An antibody Fv against a Methyloceanibacter SPOR domain protein

A tryptophan, set in a helix among arginines and leucines, is the most distinctive residue of the site examined here on a SPOR domain-containing protein from Methyloceanibacter. The binder is an antibody Fv, comprising heavy (HC) and light (LC) variable domains. All structures and binding effects described come from calculation rather than measurement.

Target: MAEPATETEETQEPAEIAALDPVTLPPAANDGSTRYGIEIGSVAKRDELRPLWREYLTKHAALVAGLQPRRVRAPDNRWRLIAGPFANAQDAEGACSLFKRAERPCAATVYAGDAL

Starting Fv: VH: EVQLQQSGPELVKPGASVKMSCKASGYTFTNLLMNWVKQSHGKSLEWIGRIVDDFDVEFYNQKFKGKATLTVDKSSRTAHMELRSLTSADSALYFCVRPPPFSSGKGDYWGQGTTVTVSS VL: DILLTQSPAILSVSPGERVSFSCRASQSVGLLLHWYQQRTNGSPRLVIKYATTSVSGIPSRFSGSGSGTDFTLSINSVESEDIADYYCQQVLSDPPTFGGGTKLEIK

In silico complex, binder last:
């Protein structure tokens, strides 16, 4: 997974779990080889990710059913919670519309990072 | 292919306890979320609770707190439900259910059910 | 708890007819509603998830519509294998709850 962005807009999300900027998605060259995910949270400290995922499992289980969590260090030194995988960007975006109707943050992104 | 294999039927006396099992076969996983559902008289469906491997998550429908206890044995990939202080109202068909994966077109997986009959 | 009311209790139709099953929620559940089919002596199986999403292995004659509080499951040309009980389930709020079911019969 490549992170070339030397001069990036490392602008922080307005809220801890605010909507995430879709500019992190790679250009759509999806022939089925790129795996997608959804970013469903951003926290300041790494050890806050497992409690956030537990909250999803306890209060929003249907939104995360069958998904596996990943952690990604963002350029702004925050930690992002990524859930997936999804086979294509449309599925990830469809999931995000359900999250947003449930008033939960979501942005489609690449399914990257380490197991939580 | 995921399959959920539940333990066989139980005929028990009032006041006893029963512990039933649900074994997931198929390879995938660390984040096993398992629901349990009661079906009374072949119609009424009630959610009992959920347990998630690896995150110490277990939640119960308030109606079943004190009645049901959910556990997971990670080494055998087997979920268990214990029902205690059984009465005739507990006679029912009990299912373990892995909820539908959000990320694919696949459905959920239901075990075949474990029948509990509490004889007077 | 969110109450789901299914109507009618029994649908009786001829093969090839279109049928619709109704599920009404006591408060909005967005799209977090599933539809299940349960044949006699069988386990429930998911036929539509998240209100409108198709499930692999389920015939294309099944479709779902609605959001919020009003939901519909439709079979556009009923076949004899569709004889079953049909349930809706909301999964927005714990405890997830089921409707009381609608029995589909073939005349």
């Amino acid at each position: 997974m490549a992170e070339p962005a030397t001069e990036t807009e490392e602008t922080q999300e307005p809220a801890e779990i605010a909507a995430l900027d879709p500019v992190t998605l790679p250009p759509a060259a999806n022939d089925g080889s790129t795996r997608y995910g959804i970013e469903i949270g951003s926290v300041a400290k790494r050890d806050e990710l497992r409690p956030l995922w537990r909250e999803y499992l306890t209060k929003h289980a249907a939104l995360v059913a069958g998904l596996q969590p990943r952690r990604v260090r963002a350029p702004d030194n925050r930690w992002r919670l990524i859930a997936g995988p999804f086979a294509n960007a449309q599925d990830a975006e469809g999931a995000c519309s359900l999250f947003k109707r449930a008033e939960r943050p979501c942005a489609a992104t690449v399914y990257a990072g380490d197991a939580l | 292919e995921v399959q959920l294999q539940q333990s066989g039927p139980e005929l028990v006396k009032p006041g006893a306890s029963v512990k039933m099992s649900c074994k997931a076969s198929g390879y995938t996983f660390t984040n096993l979320l398992m629901n349990w559902v009661k079906q009374s008289h072949g119609k009424s469906l009630e959610w009992i609770g959920r347990i998630v491997d690896d995150f110490d998550v277990e939640f119960y429908n308030q109606k079943f707190k004190g009645k049901a206890t959910l556990t997971v044995d990670k080494s055998s990939r087997t979920a268990h439900m214990e029902l205690r202080s059984l009465t005739s109202a507990d006679s029912a068909l009990y299912f373990c259910v892995r909820p539908p994966p959000f990320s694919s077109g696949k459905g959920d997986y239901w075990g075949q059910g474990t029948t509990v009959t509490v004889s007077s | 708890d969110i109450l789901l009311t299914q109507s009618p209790a029994i649908l009786s139709v001829s093969p090839g007819e279109r049928v619709s099953f109704s599920c009404r929620a006591s408060q909005s559940v967005g799209l977090l509603l599933h539809w299940y089919q349960q044949r006699t002596n069988g386990s429930p199986r998911l036929v539509i998830k998240y209100a409108t999403t198709s499930v692999s292995g389920i015939p294309s004659r099944f479709s779902g519509s609605g959001s919020g509080t009003d939901f519909t499951l439709s079979i556009n040309s009923v076949e004899s294998e569709d004889i079953a009980d049909y349930y809706c389930q909301q999964v927005l709020s714990d405890p997830p709850t089921f409707g009381g079911g609608t029995k589909l019969e073939i005349k």

Numbering runs sequentially along each chain and follows no antibody scheme. Residues marked HC or LC belong to the binder, and all others to the target. Initially, CDR-H2 lies against the helix bearing Trp53, while CDR-H3 and the LC loops meet the region around Leu63 and Leu98. Each mutant is compared with the parent, the best design up to that point.

Mutant 1. With HC Ser104Ile + LC Leu31Lys, predicted binding is reduced. LC Leu31, in CDR-L1, packs against Leu98 and Arg101, whereas lysine only grazes Arg101. In CDR-H3, the isoleucine brushes Asp91 where serine had no stable contact, and HC Ser103 loses Phe86. Replacing a hydrophobic contact with a positive charge near an arginine is a plausible cost, but the two mutations cannot be separated.

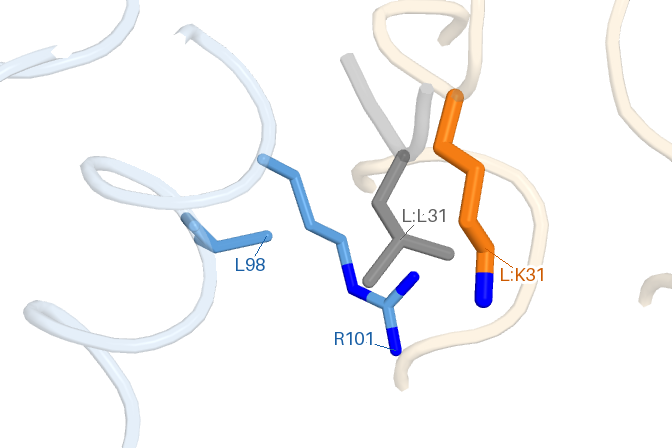
LC Leu31Lys beside Leu98 and Arg101, with the old side chain in gray, the new one in orange and target residues in blue. The close-ups each come from a single predicted structure, whose polar contacts are dashed; only those that persist from model to model count as bonds in the text.

Mutant 2. HC Phe55Trp + LC Asp94Ser is predicted to bind far better and becomes the parent. In CDR-H2, HC Phe55 packs against Arg50, Trp53, Leu57 and Leu116. The larger indole keeps these contacts and the backbone hydrogen bond to Arg54, and adds packing against Arg54 and Pro69. In CDR-L3, serine hydrogen-bonds to the backbone of Thr58, which aspartate scarcely reached. Elsewhere, LC Leu92 gains Ala102, while HC Val52 loses its packing on Leu57 and HC Asp54 its backbone hydrogen bond to Arg50. Fuller hydrophobic coverage and the new polar contact may both contribute.

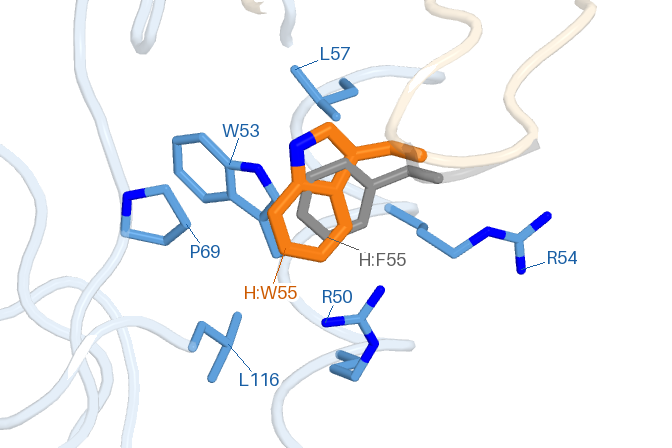
HC Phe55Trp among Arg50, Trp53, Arg54, Leu57, Pro69 and Leu116.

Mutant 3. LC Leu32Phe underperforms in silico. This CDR-L1 leucine rests on Leu63, and phenylalanine extends the contact to Leu98 and Ala102. However, LC Tyr50 no longer packs on Ala62, LC Leu92 loses Ala102, and the framework residue LC Ser67 loses a hydrogen bond to Arg101. The ring appears to gain its contacts at the expense of other LC residues.

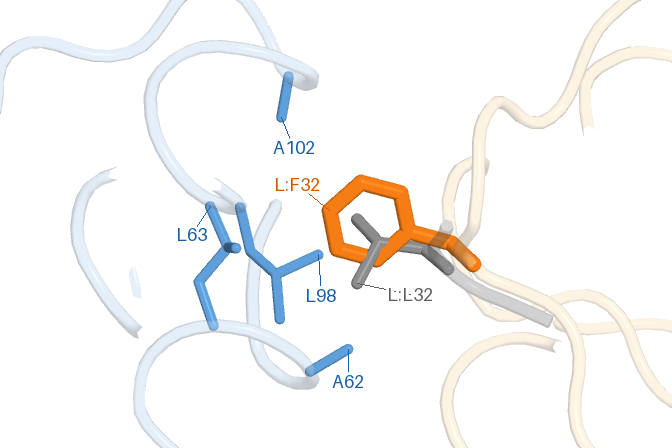
LC Leu32Phe with Ala62, Leu63, Leu98 and Ala102.

Mutant 4. LC Gly30Ser leaves predicted binding essentially unchanged, and the parent is retained. Glycine at this CDR-L1 position lightly touches Arg101, and serine makes similarly faint contacts with Leu98, Arg101 and Ala102. HC Phe102 gains Phe99 as LC Leu92 loses Ala102. The position seems peripheral enough to accept either small residue.

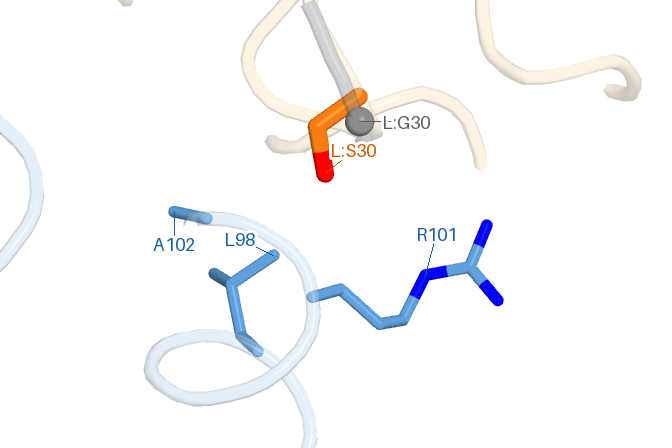
LC Gly30Ser near Leu98, Arg101 and Ala102.

Mutant 5. HC Phe102Leu is favored by the calculation and is carried forward. The CDR-H3 phenylalanine packs against Phe86, Ala95 and Leu98, whereas leucine packs against Leu63 and Ala95. Both form a backbone-to-backbone hydrogen bond with Ala65. A smaller, more flexible side chain may settle more easily between the helices, although the contacts alone do not establish this.

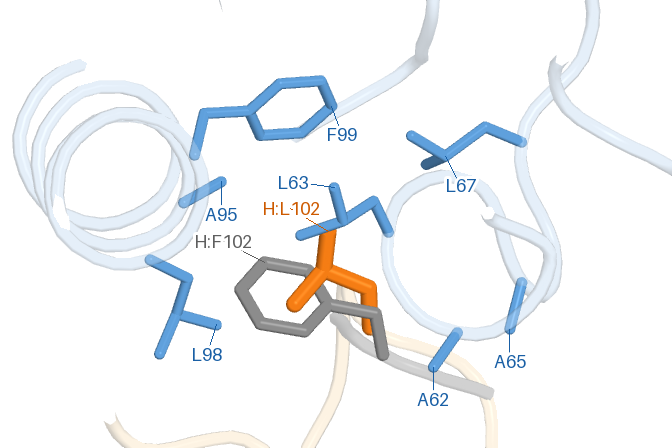
HC Phe102Leu amid Ala62, Leu63, Ala65, Leu67, Ala95, Leu98 and Phe99.

Mutant 6. HC Arg50Lys is predicted to bind about as well as the parent and is not adopted. Both CDR-H2 side chains hydrogen-bond to the backbone of Leu57 and Thr58, and the packing merely moves from Ala61 to Thr58. Either residue can donate to backbone carbonyls, which probably explains the tolerance.

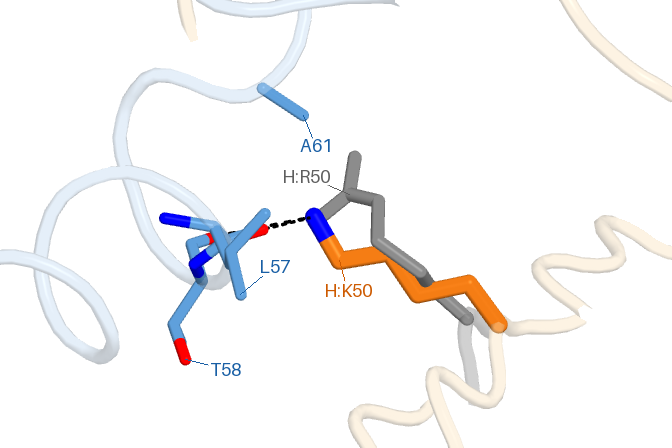
HC Arg50Lys next to Leu57, Thr58 and Ala61.

Mutant 7. LC Leu32Arg is a far poorer predicted binder. Arginine abandons Leu63 to pack against Ala102 and hydrogen-bond to its backbone, and the Fv shifts on the target. HC Leu33, HC Val52 and HC Pro99 pick up contacts with Ala65, Leu57 and Ala62, respectively. Against this, the hydrogen bonds from HC Leu102 to Ala65 and from LC Tyr50 to Ala62 disappear, as does the packing of LC Leu31 on Leu98. Together with mutant 3, this suggests that the space beside Leu63 suits a compact hydrophobic residue.

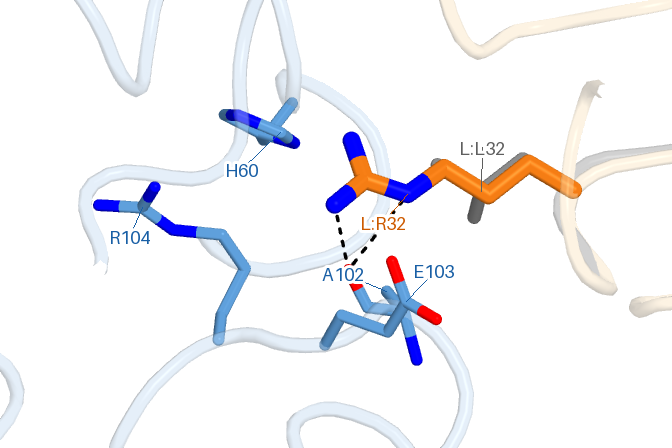
LC Leu32Arg near His60, Ala102, Glu103 and Arg104, with the old binder superposed on the new pose.

Mutant 8. HC Val57Gln is disfavored by the calculation. In CDR-H2, valine packs against Arg54, Leu57 and Thr58. Glutamine keeps Arg54 and hydrogen-bonds to Thr58 but no longer covers Leu57. The new bond apparently fails to repay the lost nonpolar packing along the helix.

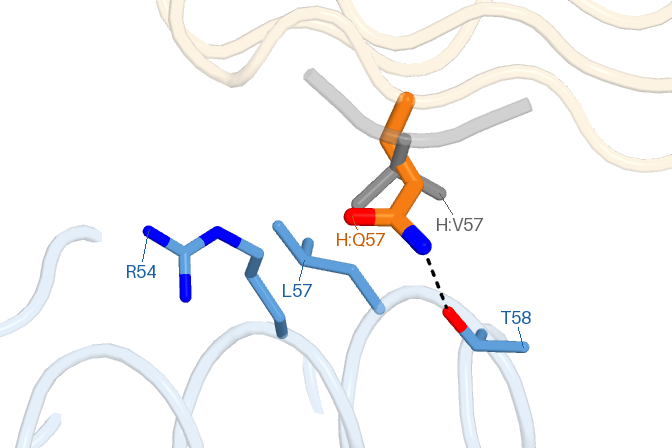
HC Val57Gln against Arg54, Leu57 and Thr58.

Mutant 9. For HC Trp55Phe + HC Leu102Phe, predicted binding is greatly reduced. HC Phe55 retains Arg50, Trp53 and Leu57 but gives up packing on Arg54, Pro69 and Leu116. HC Phe102 keeps the leucine's contacts and adds Phe86 and Leu98. The loss exceeds the gain seen in mutant 5, which implies that the tryptophan matters in its own right. LC Ser94, still present, does not compensate for the two reversions.

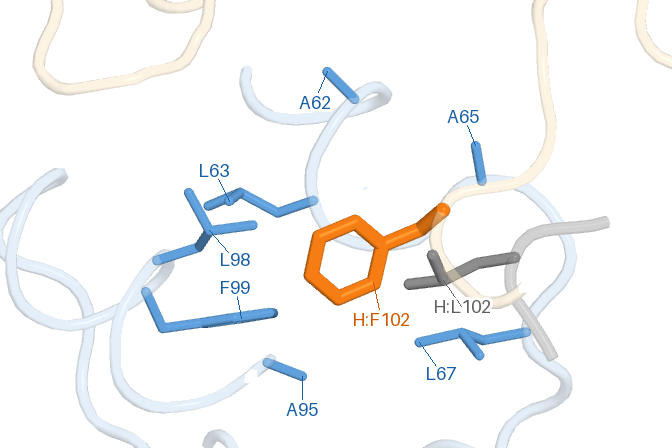
HC Leu102Phe amid Ala62, Leu63, Ala65, Leu67, Ala95, Leu98 and Phe99.

Mutant 10. HC Leu102Gln performs on a par with the parent in silico, so leucine stays. Glutamine preserves the backbone bond with Ala65, hydrogen-bonds to the backbone of Leu63, and packs against Phe86, Ala95 and Leu98. Since phenylalanine touches those same three residues, the preference here seems to be for a medium-sized, nonaromatic side chain, which need not be hydrophobic.

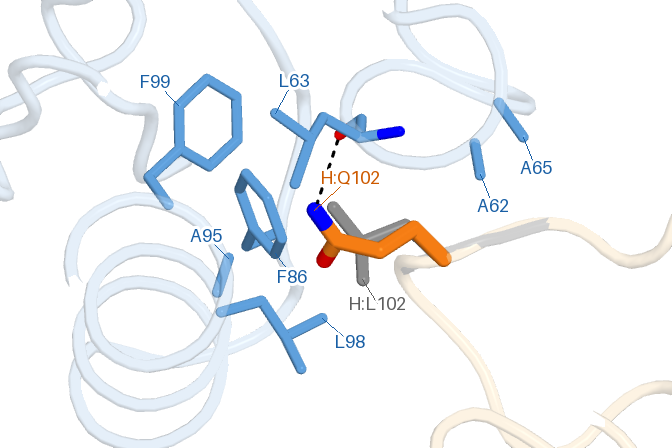
HC Leu102Gln with Ala62, Leu63, Ala65, Phe86, Ala95, Leu98 and Phe99.

Mutant 11. The calculation is indifferent to HC Val52Thr, and the parent stands. Valine and threonine have similar shapes, and each only skims Leu57 from CDR-H2, so the added hydroxyl probably has little to disturb.

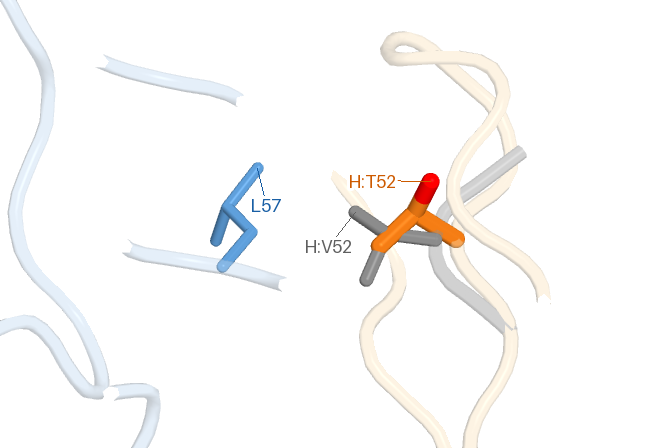
HC Val52Thr beside Leu57.

Mutant 12. HC Leu33Glu + HC Asp54Asn brings no clear change in predicted binding and is not retained. In CDR-H1, a marginal contact with Leu57 becomes a marginal one with Ala61. In CDR-H2, neither aspartate nor asparagine engages the target consistently. Both positions seem too loosely involved for charge to matter much, though they are changed only together.

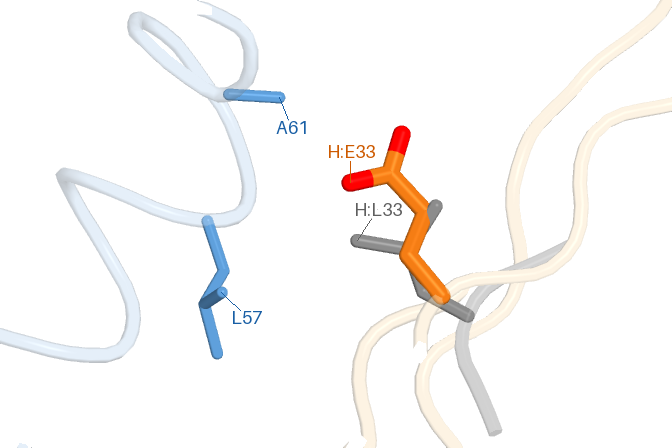
HC Leu33Glu near Leu57 and Ala61.

Mutant 13. With HC Ser103Val, predicted binding is about the same, and serine is kept. Both CDR-H3 residues pack against Phe86, and in the mutant HC Leu102 also reaches Leu98. Neither the hydroxyl nor extra hydrophobicity appears decisive beside this target loop.

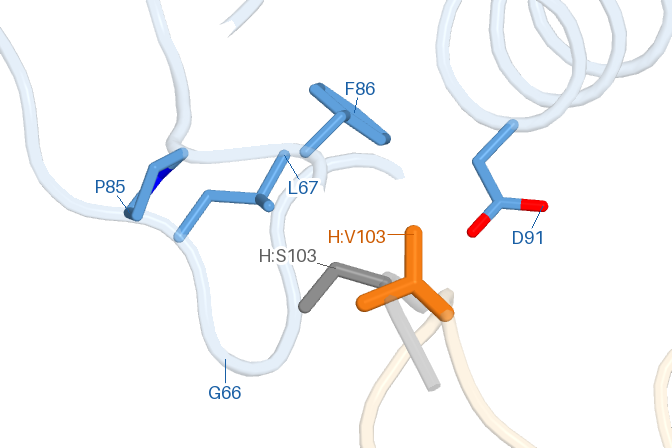
HC Ser103Val with Gly66, Leu67, Pro85, Phe86 and Asp91.

Mutant 14. HC Arg50His + HC Phe59Tyr is neither favored nor disfavored by the calculation, leaving the parent in place. Histidine keeps the hydrogen bond to the Leu57 backbone, loses that to Thr58, and packs on Thr58 instead of Ala61. At HC position 59, also in CDR-H2, both aromatic rings rest on Thr58. One backbone bond may suffice, unless the tyrosine masks a loss.

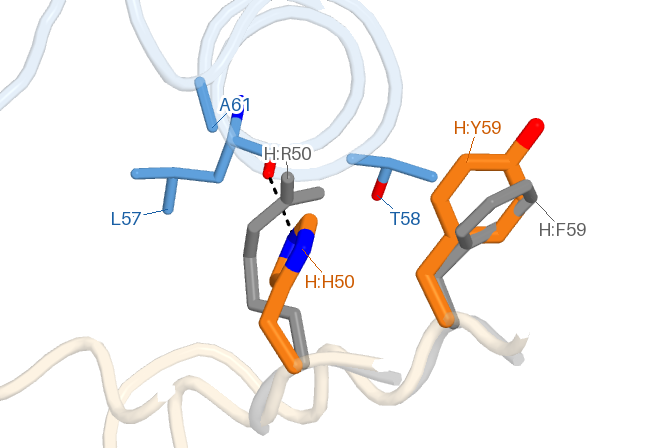
HC Arg50His + HC Phe59Tyr beside Leu57, Thr58 and Ala61.

The best design overall is mutant 5, which carries HC Phe55Trp + HC Phe102Leu + LC Asp94Ser. It is predicted to bind far better than the starting Fv, and its interface is modelled with confidence.

Final Fv: VH: EVQLQQSGPELVKPGASVKMSCKASGYTFTNLLMNWVKQSHGKSLEWIGRIVDDWDVEFYNQKFKGKATLTVDKSSRTAHMELRSLTSADSALYFCVRPPPLSSGKGDYWGQGTTVTVSS VL: DILLTQSPAILSVSPGERVSFSCRASQSVGLLLHWYQQRTNGSPRLVIKYATTSVSGIPSRFSGSGSGTDFTLSINSVESEDIADYYCQQVLSSPPTFGGGTKLEIK

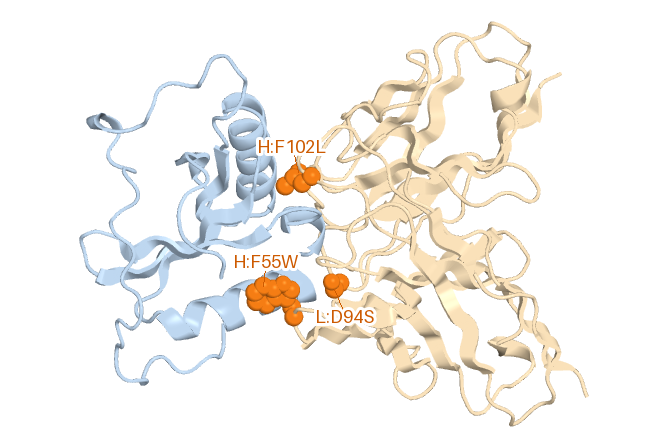
The whole final complex, with the target in pale blue, the binder in pale orange and the side chains that differ from the start as orange spheres.

Along the Trp53 helix, the predictions favor tryptophan at HC 55, spanning from Arg50 to Pro69 and Leu116, and a small hydrophobic residue at HC 57 to cover Leu57. The backbone of Leu57 and Thr58 is served by a hydrogen-bond donor at HC 50 and by serine at LC 94, although the serine's separate benefit is unresolved. Around Leu63 and Leu98, the predictions favor leucine or glutamine at HC 102, with the backbone bond to Ala65 intact, and leucine at LC 32 and probably LC 31. They argue against phenylalanine at HC 102, phenylalanine or arginine at LC 32, glutamine at HC 57 and, less certainly, lysine at LC 31. Additional contacts bring no predicted advantage when they displace those that already hold the Fv in position.